Antibody mutations against a DUF427 domain-containing protein

A phenylalanine is the landmark of this site on the DUF427 domain-containing protein. It sits in a loop, directly after a histidine, a cysteine and a proline. The binder was an antibody Fv. Nothing was tested at the bench, so all structures and binding effects here are a model's predictions.

Target sequence: MSTGHRITIEQGTEHVRVVRDGQTIAESHSPLLLRETGCPVRYYLPPEDVRTELLTPSDTSTHCPFKGDASYWSLAGAPDLVWAYPTPKAEVAQVKDHFCFYDTEVVAA

Starting Fv: VH: QVQLVQSGAEVKKPGASVKVSCKASGYTFNYGPINWVRQAPGQGLEWIGWIDPATGETKYNEKFKGRVTMTRDTSISTAYMELSRLRSDDTAVYYCATTKSPNTYYIAYWGQGTLVTVSS VL: DIQMTQSPSSLSASVGDRVTITCKASQNIDEVLAWFQQKPGKAPKALIYSASYLYSGVPSRFSGSGSGTDFTLTISSLQPEDFATYYCQQLMSLPWTFGQGTKLEIK

Modelled complex:
């Protein structure tokens, strides 16, 4: 049975955008919305919606007991701004290789 | 460098209310929840609750539900905790605390603490 | 609520000693456990997250282990600045709860 910690993932239709220094880094109409106990909602973006050529891989890694190991990327002048779960745990397999950004803007309709 | 700077010490009488502030800097205020934790003199740590700075949503430890209100003002990157109907056993240092990593909820940074003394 | 019980409540040790502090959860919390150090008059300082991962800037003499219900914080060679009280915290389910603390005194 549930341990009181909950993660839910739903396919979103929100228009989300990541802009830094006037440059659009990522923009999606199909973010995954990840909701987790004790955390704000996070937007996980499909890799095809991200300008991955602008990202520099980082040596930083963090561990989440529920999602697995996160890998990080830096954007020019902004270390470890972006993360993803390349080998997510089974319960959150949907987020595999989706990018989550420190600052994600929900664009008004 | 993440900083959480809290308001100064307070002396209150039983039955009064206190509101402690916690100003964040060195990171985006919507980064993760602001937790409030207290410590009575000579005692351990007790989690009071947290607030999501982005939405204002709160979760309270049931022990404090009905007496605690957590709010924030995103325009000045400040979180608040108000505790009402104070009793002498509410005397404690009150801490705000937040996470370093946007994909974890483990506390990494603590404010300096605010001593609240409740005495007749 | 998940109860966290630390052992021992206090201990004395000499510089250079290997010190072990334990934390027991009242139910399974997987590895969702953090350790904190608190010196008198100061805010707590984060040491370890997810049972065994050190925060940046924490000396390598600190280590954590365990999963499920039984967890251990180890200081491999005690230093004078390690005089403090140590707390574990579970983050598996709300409300987040702390152990009662272990006071480490250095002789």
């Amino acid at each position: 049975m549930s341990t009181g910690h909950r993660i839910t993932i739903e396919q979103g239709t929100e228009h989300v955008r990541v802009v830094r220094d006037g440059q659009t880094i990522a923009e999606s109409h199909s973010p995954l919305l990840l909701r987790e106990t004790g955390c704000p909602v996070r937007y996980y973006l499909p890799p095809e919606d991200v300008r991955t050529e602008l990202l520099t891989p980082s040596d930083t890694s963090t561990h989440c007991p529920f999602k697995g190991d996160a890998s990080y990327w830096s954007l020019a002048g902004a270390p470890d701004l972006v993360w993803a779960y390349p080998t997510p745990k089974a319960e959150v397999a949907q987020v595999k290789d989706h990018f989550c950004f420190y600052d994600t803007e929900v664009v008004a309709a | 460098q993440v900083q959480l700077v809290q308001s100064g010490a307070e002396v209150k009488k039983p039955g009064a209310s206190v509101k402690v502030s916690c100003k964040a800097s060195g990171y985006t205020f919507n980064y993760g929840p602001i937790n409030w934790v207290r410590q009575a003199p000579g005692q351990g740590l007790e989690w009071i609750g947290w607030i999501d700075p982005a939405t204002g949503e709160t979760k309270y430890n049931e022990k404090f539900k009905g007496r605690v209100t957590m709010t924030r003002d995103t325009s000045i990157s400040t979180a608040y905790m108000e505790l009402s109907r104070l009793r002498s056993d509410d005397t404690a240092v009150y801490y705000c605390a937040t996470t370093k990593s946007p994909n974890t909820y483990y506390i990494a940074y603590w404010g300096q603490g605010t001593l609240v003394t409740v005495s007749s | 609520d998940i109860q966290m019980t630390q052992s021992p409540s206090s201990l004395s040790a000499s510089v250079g000693d290997r010190v072990t502090i334990t934390c027991k959860a009242s139910q399974n919390i997987d590895e969702v456990l953090a350790w904190f150090q608190q010196k008198p008059g100061k805010a707590p300082k984060a040491l370890i997250y997810s049972a065994s991962y050190l925060y940046s800037g924490v000396p390598s003499r600190f280590s954590g282990s365990g999963s499920g219900t039984d967890f251990t914080l180890t200081i491999s060679s005690l230093q004078p600045e390690d005089f403090a009280t140590y707390y574990c915290q579970q983050l598996m389910s709300l409300p987040w709860t702390f152990g009662q603390g272990t006071k480490l005194e250095i002789k």

Binder residues carry VH or VL and are numbered sequentially along each chain; all others belong to the target. At the start, the VL loops met H63, P65, F66 and residues near the N-terminus. VH P33, VH W50 and VH D52 covered the loop holding G38 and P40, while CDR-H3 reached from H5 and E36 across to Y72 and W83.

Trial 1 introduced VH P33K and VH D52K, replacing CDR-H1 and CDR-H2 residues that both rested against P40. The pair was expected to weaken the complex greatly. No reliable pose emerged, perhaps because long, positively charged side chains were a poor match for a small nonpolar patch.

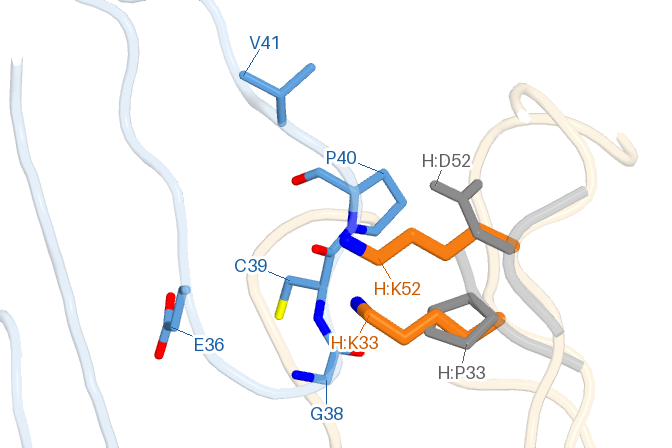
VH D52K and VH P33K are overlaid on the earlier pose near G38, C39 and P40, with old side chains gray, new ones orange and target residues blue. Each close-up shows one of several predicted models, with close polar atoms joined by dashes; only those that persist from model to model count as bonds in the text.

Trial 2 made VH T104P in CDR-H3, where the threonine grazed T62 and H63. The predicted interaction was essentially unaffected, and the mutation was not kept. The proline met C39 and the pose shifted. VH N103 and VL Y49 gained hydrogen bonds to the H63 backbone, but VH S101 and VH P102 lost theirs to Y72 and R42, so the changes may have cancelled.

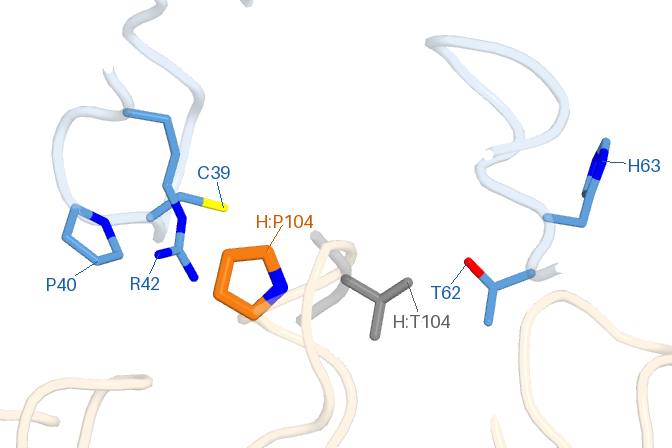
VH T104P is shown with C39, P40, T62 and H63.

Trial 3 combined VH P33S, VH Y105D, VL V32G and VL S50F. VH P33 lay against P40, VH Y105 against H5, E36 and C39, and VL V32 against P65 and F66, while VL S50 brushed H63 and P65. Per the model, binding fell far below the starting design, with no dependable pose. Stripping away nonpolar surface and putting an acid near E36 could both have contributed.

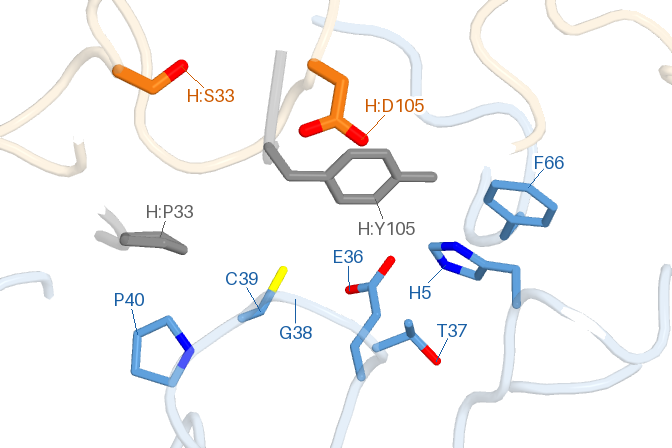
VH Y105D and VH P33S are shown with H5, E36, C39 and P40.

Trial 4 tested VH S101I, removing a CDR-H3 serine that hydrogen-bonded to Y72. Predicted affinity was roughly maintained, and the starting design stayed. The isoleucine leaned against T62, apparently trading a polar contact for a nonpolar one of similar worth.

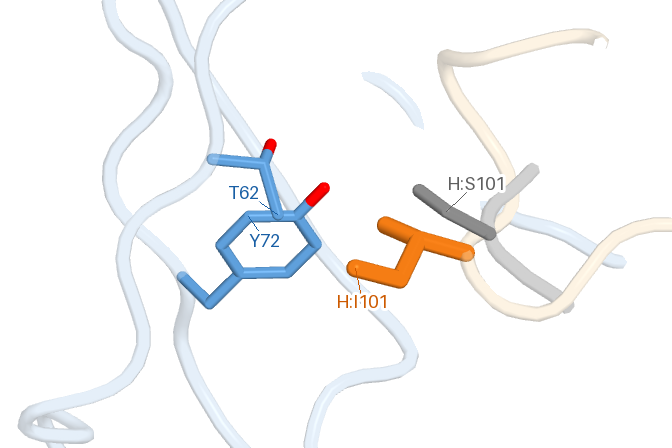
VH S101I is shown with T62 and Y72.

Trial 5 paired VH Y105E with VL Y49V. The first tyrosine contacted H5, E36 and C39; the second, in the framework, skimmed S61, T62 and H63. This variant was expected to form a much weaker complex and could not be placed reliably. An acid had again replaced the ring beside E36, suggesting repulsion or lost packing, although the VL mutation may have shared the blame.

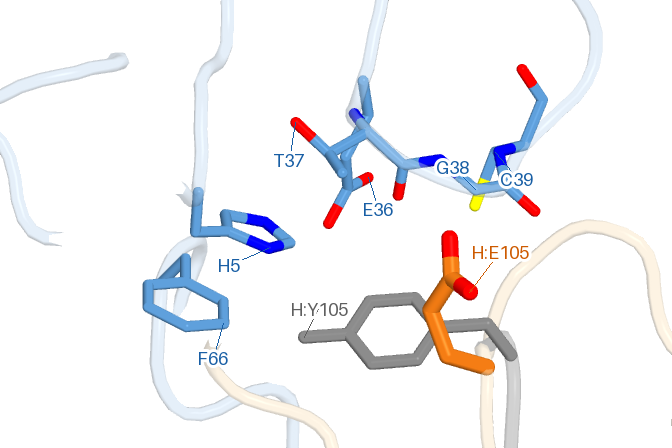
VH Y105E is overlaid on the earlier pose near H5, E36 and C39.

Trial 6 brought together VH S101I, VH T104P, VH Y105W and VL D30Y. VH S101 bonded to Y72, VH T104 grazed T62 and H63, VH Y105 lay against H5, E36 and C39, and VL D30 just reached F66. The predicted interaction benefited, and all four mutations were carried forward.

The tryptophan kept the tyrosine's partners, VH P104 met C39, and VH I101 touched T62 and made a backbone hydrogen bond to Y102. VL Y30 had no lasting contact. Elsewhere VH K100 gained a backbone bond to Y102, while VH P102 let go of R42 and Y102. Since VH S101I and VH T104P had each been neutral alone, the gain probably came from the other mutations or from the combination.

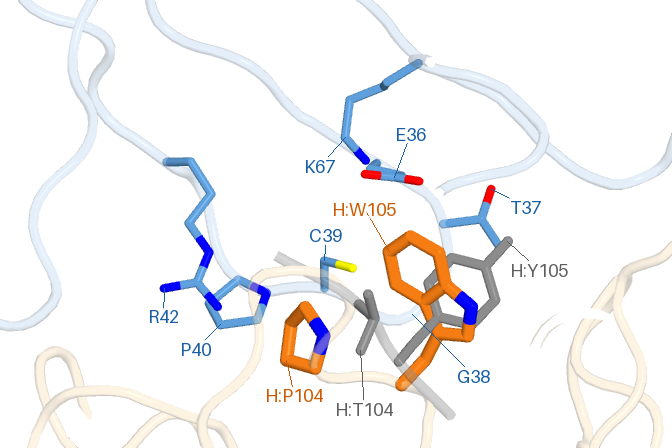
VH Y105W and VH T104P are shown with E36, G38, C39 and P40.

Trial 7 applied VH Y31D, VL Y30M, VL S50H and VL L94D. VH Y31 made a backbone hydrogen bond to R42 and contacted R42, W83, F101 and Y102. VL Y30 had no regular partner, VL S50 brushed H63 and P65, and VL L94 brushed T37. Computed binding moved downward from the best design so far.

The new contacts looked attractive: VH D31 formed a salt bridge with R42, VL H50 hydrogen-bonded to H63, and VL M30 reached M1. VL D94 only grazed T3. However, the pose shifted, drawing VH P33 and VH D52 off P40 toward G38, and that rearrangement may have cost more than the new bonds returned.

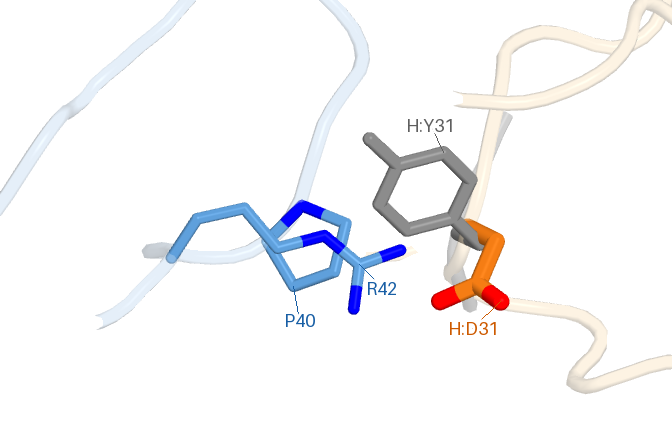
VH Y31D is shown with P40 and R42, the old binder overlaid on the new pose.

Trial 8 made VH Y31D and VH G32K in CDR-H1. The tyrosine lay against R42, W83, F101 and Y102, and the glycine had no consistent contact. Predicted affinity improved, and both were kept.

VH D31 preserved the backbone bond to R42, touched Y102 and hydrogen-bonded to the D103 backbone, despite sitting near that residue's like charge. VH K32 only brushed Y102, though its positive charge might have eased the repulsion. Farther away, VL E31 gained contact with P65 and VL M92 a backbone bond with H5. VH Y31D had now appeared in both a loss and a gain, so its value seemed to depend on the accompanying mutations.

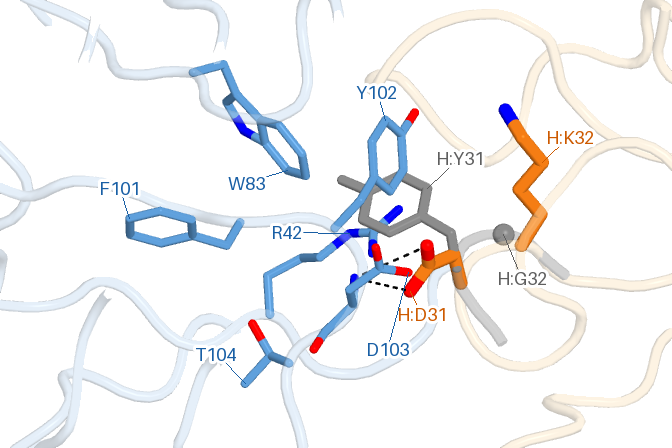
VH Y31D and VH G32K are shown with R42, W83, Y102 and D103.

Trial 9 combined VH P33I, at the P40 contact, with VL S93H, where the CDR-L3 serine touched T3 and hydrogen-bonded to its backbone. The mutations were expected to weaken the complex severely. No trustworthy pose remained. Both side chains grew, so crowding at either place was plausible.

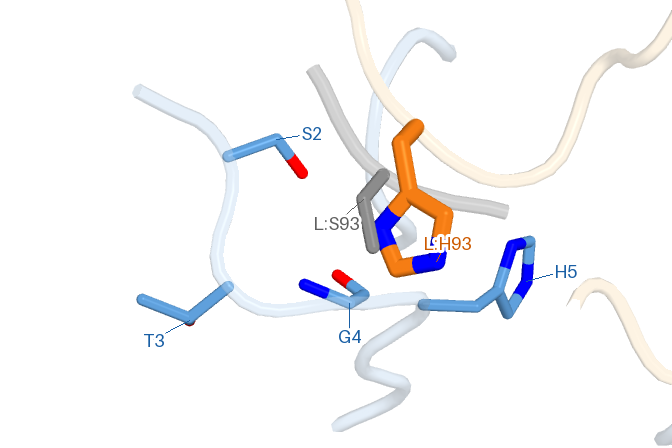
VL S93H is shown with S2, T3, G4 and H5.

Trial 10 paired VH K32F with VL M92N. The lysine grazed Y102, while the methionine contacted G4, H5 and F66 and shared a backbone hydrogen bond with H5. The modelled interaction suffered badly. VH F32 settled against Y102, but VL N92 only skimmed its surroundings. A short polar amide probably covered F66 less well than methionine, and losing the lysine's charge may also have mattered.

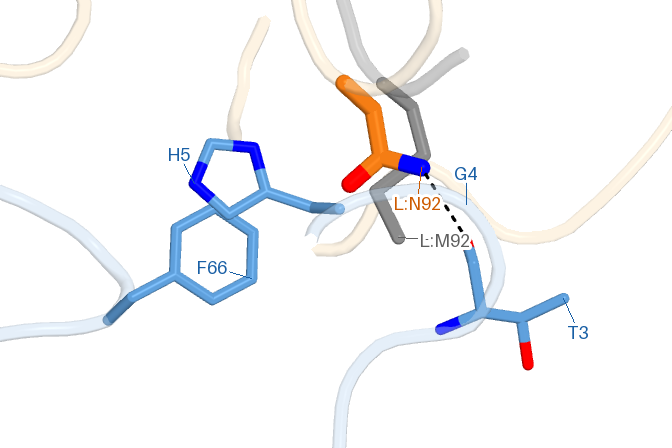
VL M92N is shown with T3, G4, H5 and F66.

Trial 11 introduced VH W50R, VH P102F, VH N103T and VL L94V. VH W50 covered G38 and C39 and bonded to the G38 backbone, and VH P102 rested against Y72 and W83. VH N103 touched C64 and bonded to the H63 backbone, while VL L94 brushed T3 and T37. Per the model, binding dropped steeply, leaving no reliable pose. Replacing a flat ring with a charge and reshaping CDR-H3 were both possible causes.

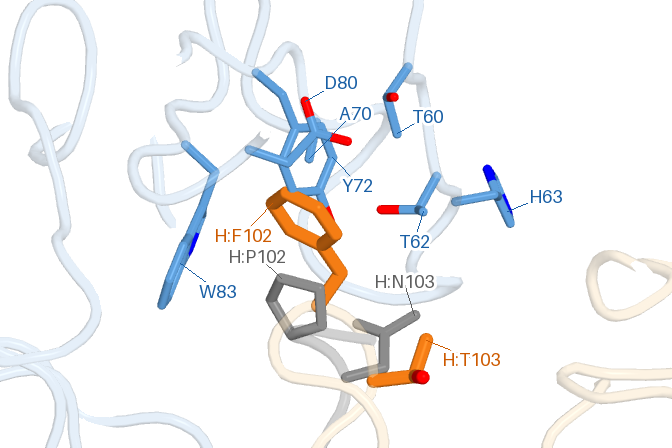
VH P102F and VH N103T are overlaid on the earlier pose near T62, H63, Y72 and W83.

Trial 12 tested VH D52I alone, where the aspartate lay against P40. Predicted affinity improved, and this became the best design so far. The isoleucine spanned G38, C39 and P40, while VH P33 left P40 and VH W50 lost its bond to G38 and its contact with C39. A branched hydrocarbon likely suited this uncharged stretch better than a carboxylate, which is costly to take out of water.

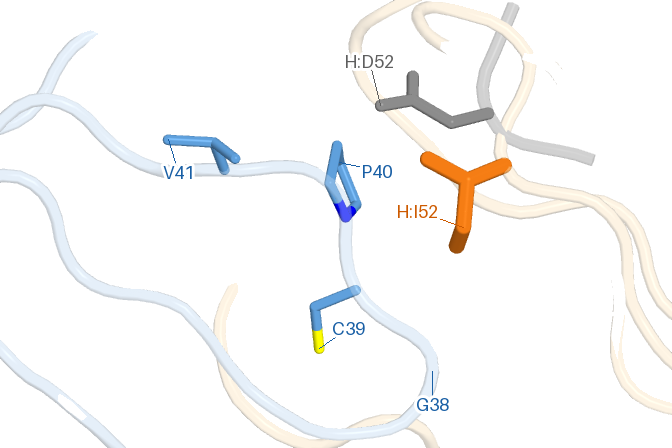
VH D52I is shown with G38, C39, P40 and V41.

Trial 13 made VH I52L, VL E31K, VL S50G and VL M92I. VH I52 covered G38 through P40, VL E31 and VL S50 touched P65, and VL M92 touched F66. A far weaker complex was expected, and the model found no convincing pose. With contacts changed on both chains, the loss could not be pinned on the charge reversal or on any one change of shape.

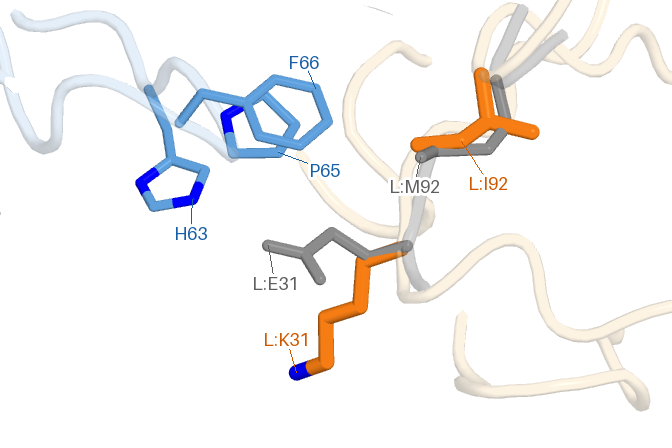
VL M92I and VL E31K are overlaid on the earlier pose near H63, P65 and F66.

Trial 14 combined VH D31A, VH P33K, VH N103S and VH W105Y. VH D31 engaged R42, Y102 and D103, VH P33 sat against G38, and VH N103 grazed K67 and Y85. VH W105 now reached H5, E36, C64, P65 and F66. The predicted interaction suffered heavily, with no credible pose. Tyrosine had been tolerated at VH 105 in the starting design, so suspicion fell more on the other mutations, including the lysine at VH 33.

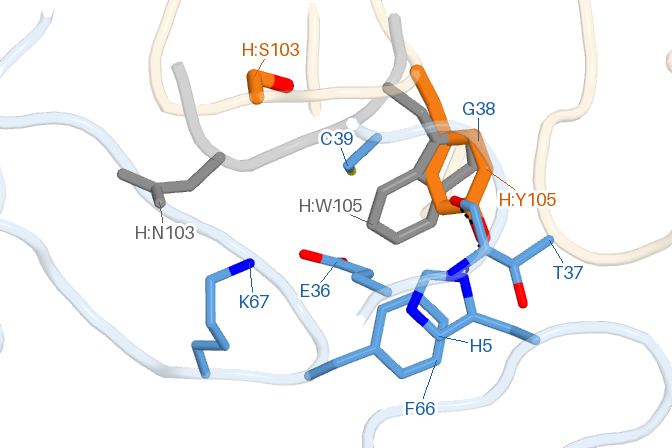
VH W105Y and VH N103S are shown with H5, E36, F66 and K67.

Trial 15 applied VH T28N, VH D31Y, VH P33A and VL L91Y. VH T28 hydrogen-bonded to D103, VH D31 engaged R42, Y102 and D103, and VH P33 met G38; VL L91 had no steady partner. Computed binding fell far below the best design so far, and the pose was uncertain. CDR-H1 may have been disrupted, though no single cause could be separated.

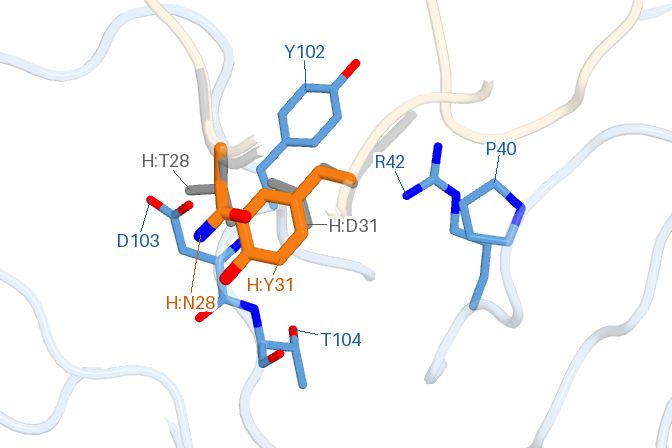
VH D31Y and VH T28N are overlaid on the earlier pose near R42, Y102 and D103.

Trial 16 tested VH P33G alone, removing the ring that rested against G38. Predicted affinity worsened, and the proline stayed. The glycine merely brushed P40, and VH W105 lost contact with C64. Proline probably supplied both a compact contact and backbone stiffness, which would fit the losses in every variant that replaced it.

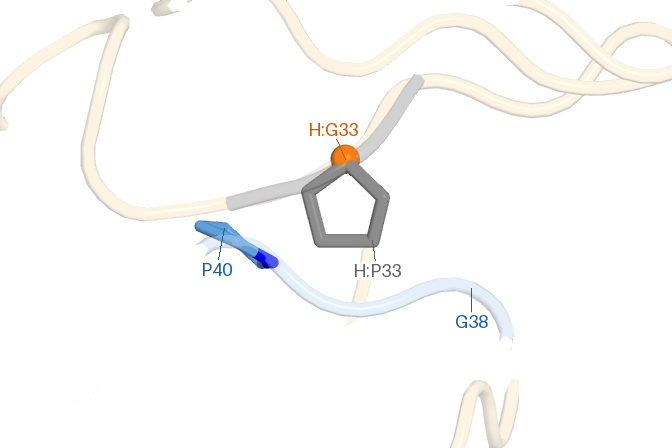
VH P33G is shown with G38 and P40.

The best design overall came from trial 12 and carried VH Y31D, VH G32K, VH D52I, VH S101I, VH T104P, VH Y105W and VL D30Y. It was predicted to bind far better than the starting design, with a confidently modelled interface.

Final Fv: VH: QVQLVQSGAEVKKPGASVKVSCKASGYTFNDKPINWVRQAPGQGLEWIGWIIPATGETKYNEKFKGRVTMTRDTSISTAYMELSRLRSDDTAVYYCATTKIPNPWYIAYWGQGTLVTVSS VL: DIQMTQSPSSLSASVGDRVTITCKASQNIYEVLAWFQQKPGKAPKALIYSASYLYSGVPSRFSGSGSGTDFTLTISSLQPEDFATYYCQQLMSLPWTFGQGTKLEIK

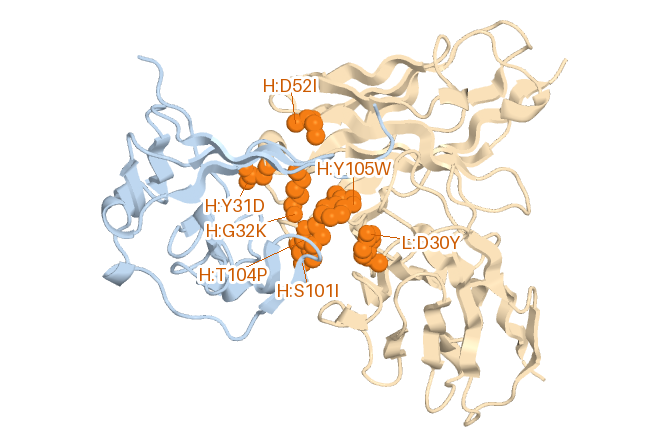
The final complex is shown with the target pale blue, the binder pale orange and side chains that differ from the start as orange spheres.

The predictions favored nonpolar cover for the G38 to P40 loop, from proline at VH 33, tryptophan at VH 50 and isoleucine at VH 52. The proline and isoleucine had the clearest support, from single mutations. Evidence elsewhere came mostly from combinations and contacts. It pointed to a large aromatic at VH 105 between H5, E36 and F66, nonpolar VL V32 and VL M92 against P65 and F66, VL Y49 and VL Y53 against H63, and VH P102 against Y72 and W83. The polar edge at R42 and D103 took hydrogen bonds from VH T28 and VH D31, with VH K32 alongside, while VH 101 accepted serine or isoleucine.

The predictions argued against replacing VH P33 and, less directly, against charges facing the P40 loop, acids at VH 105 and a short polar residue at VL 92. A new salt bridge or hydrogen bond did not guarantee better predicted binding when the pose shifted with it.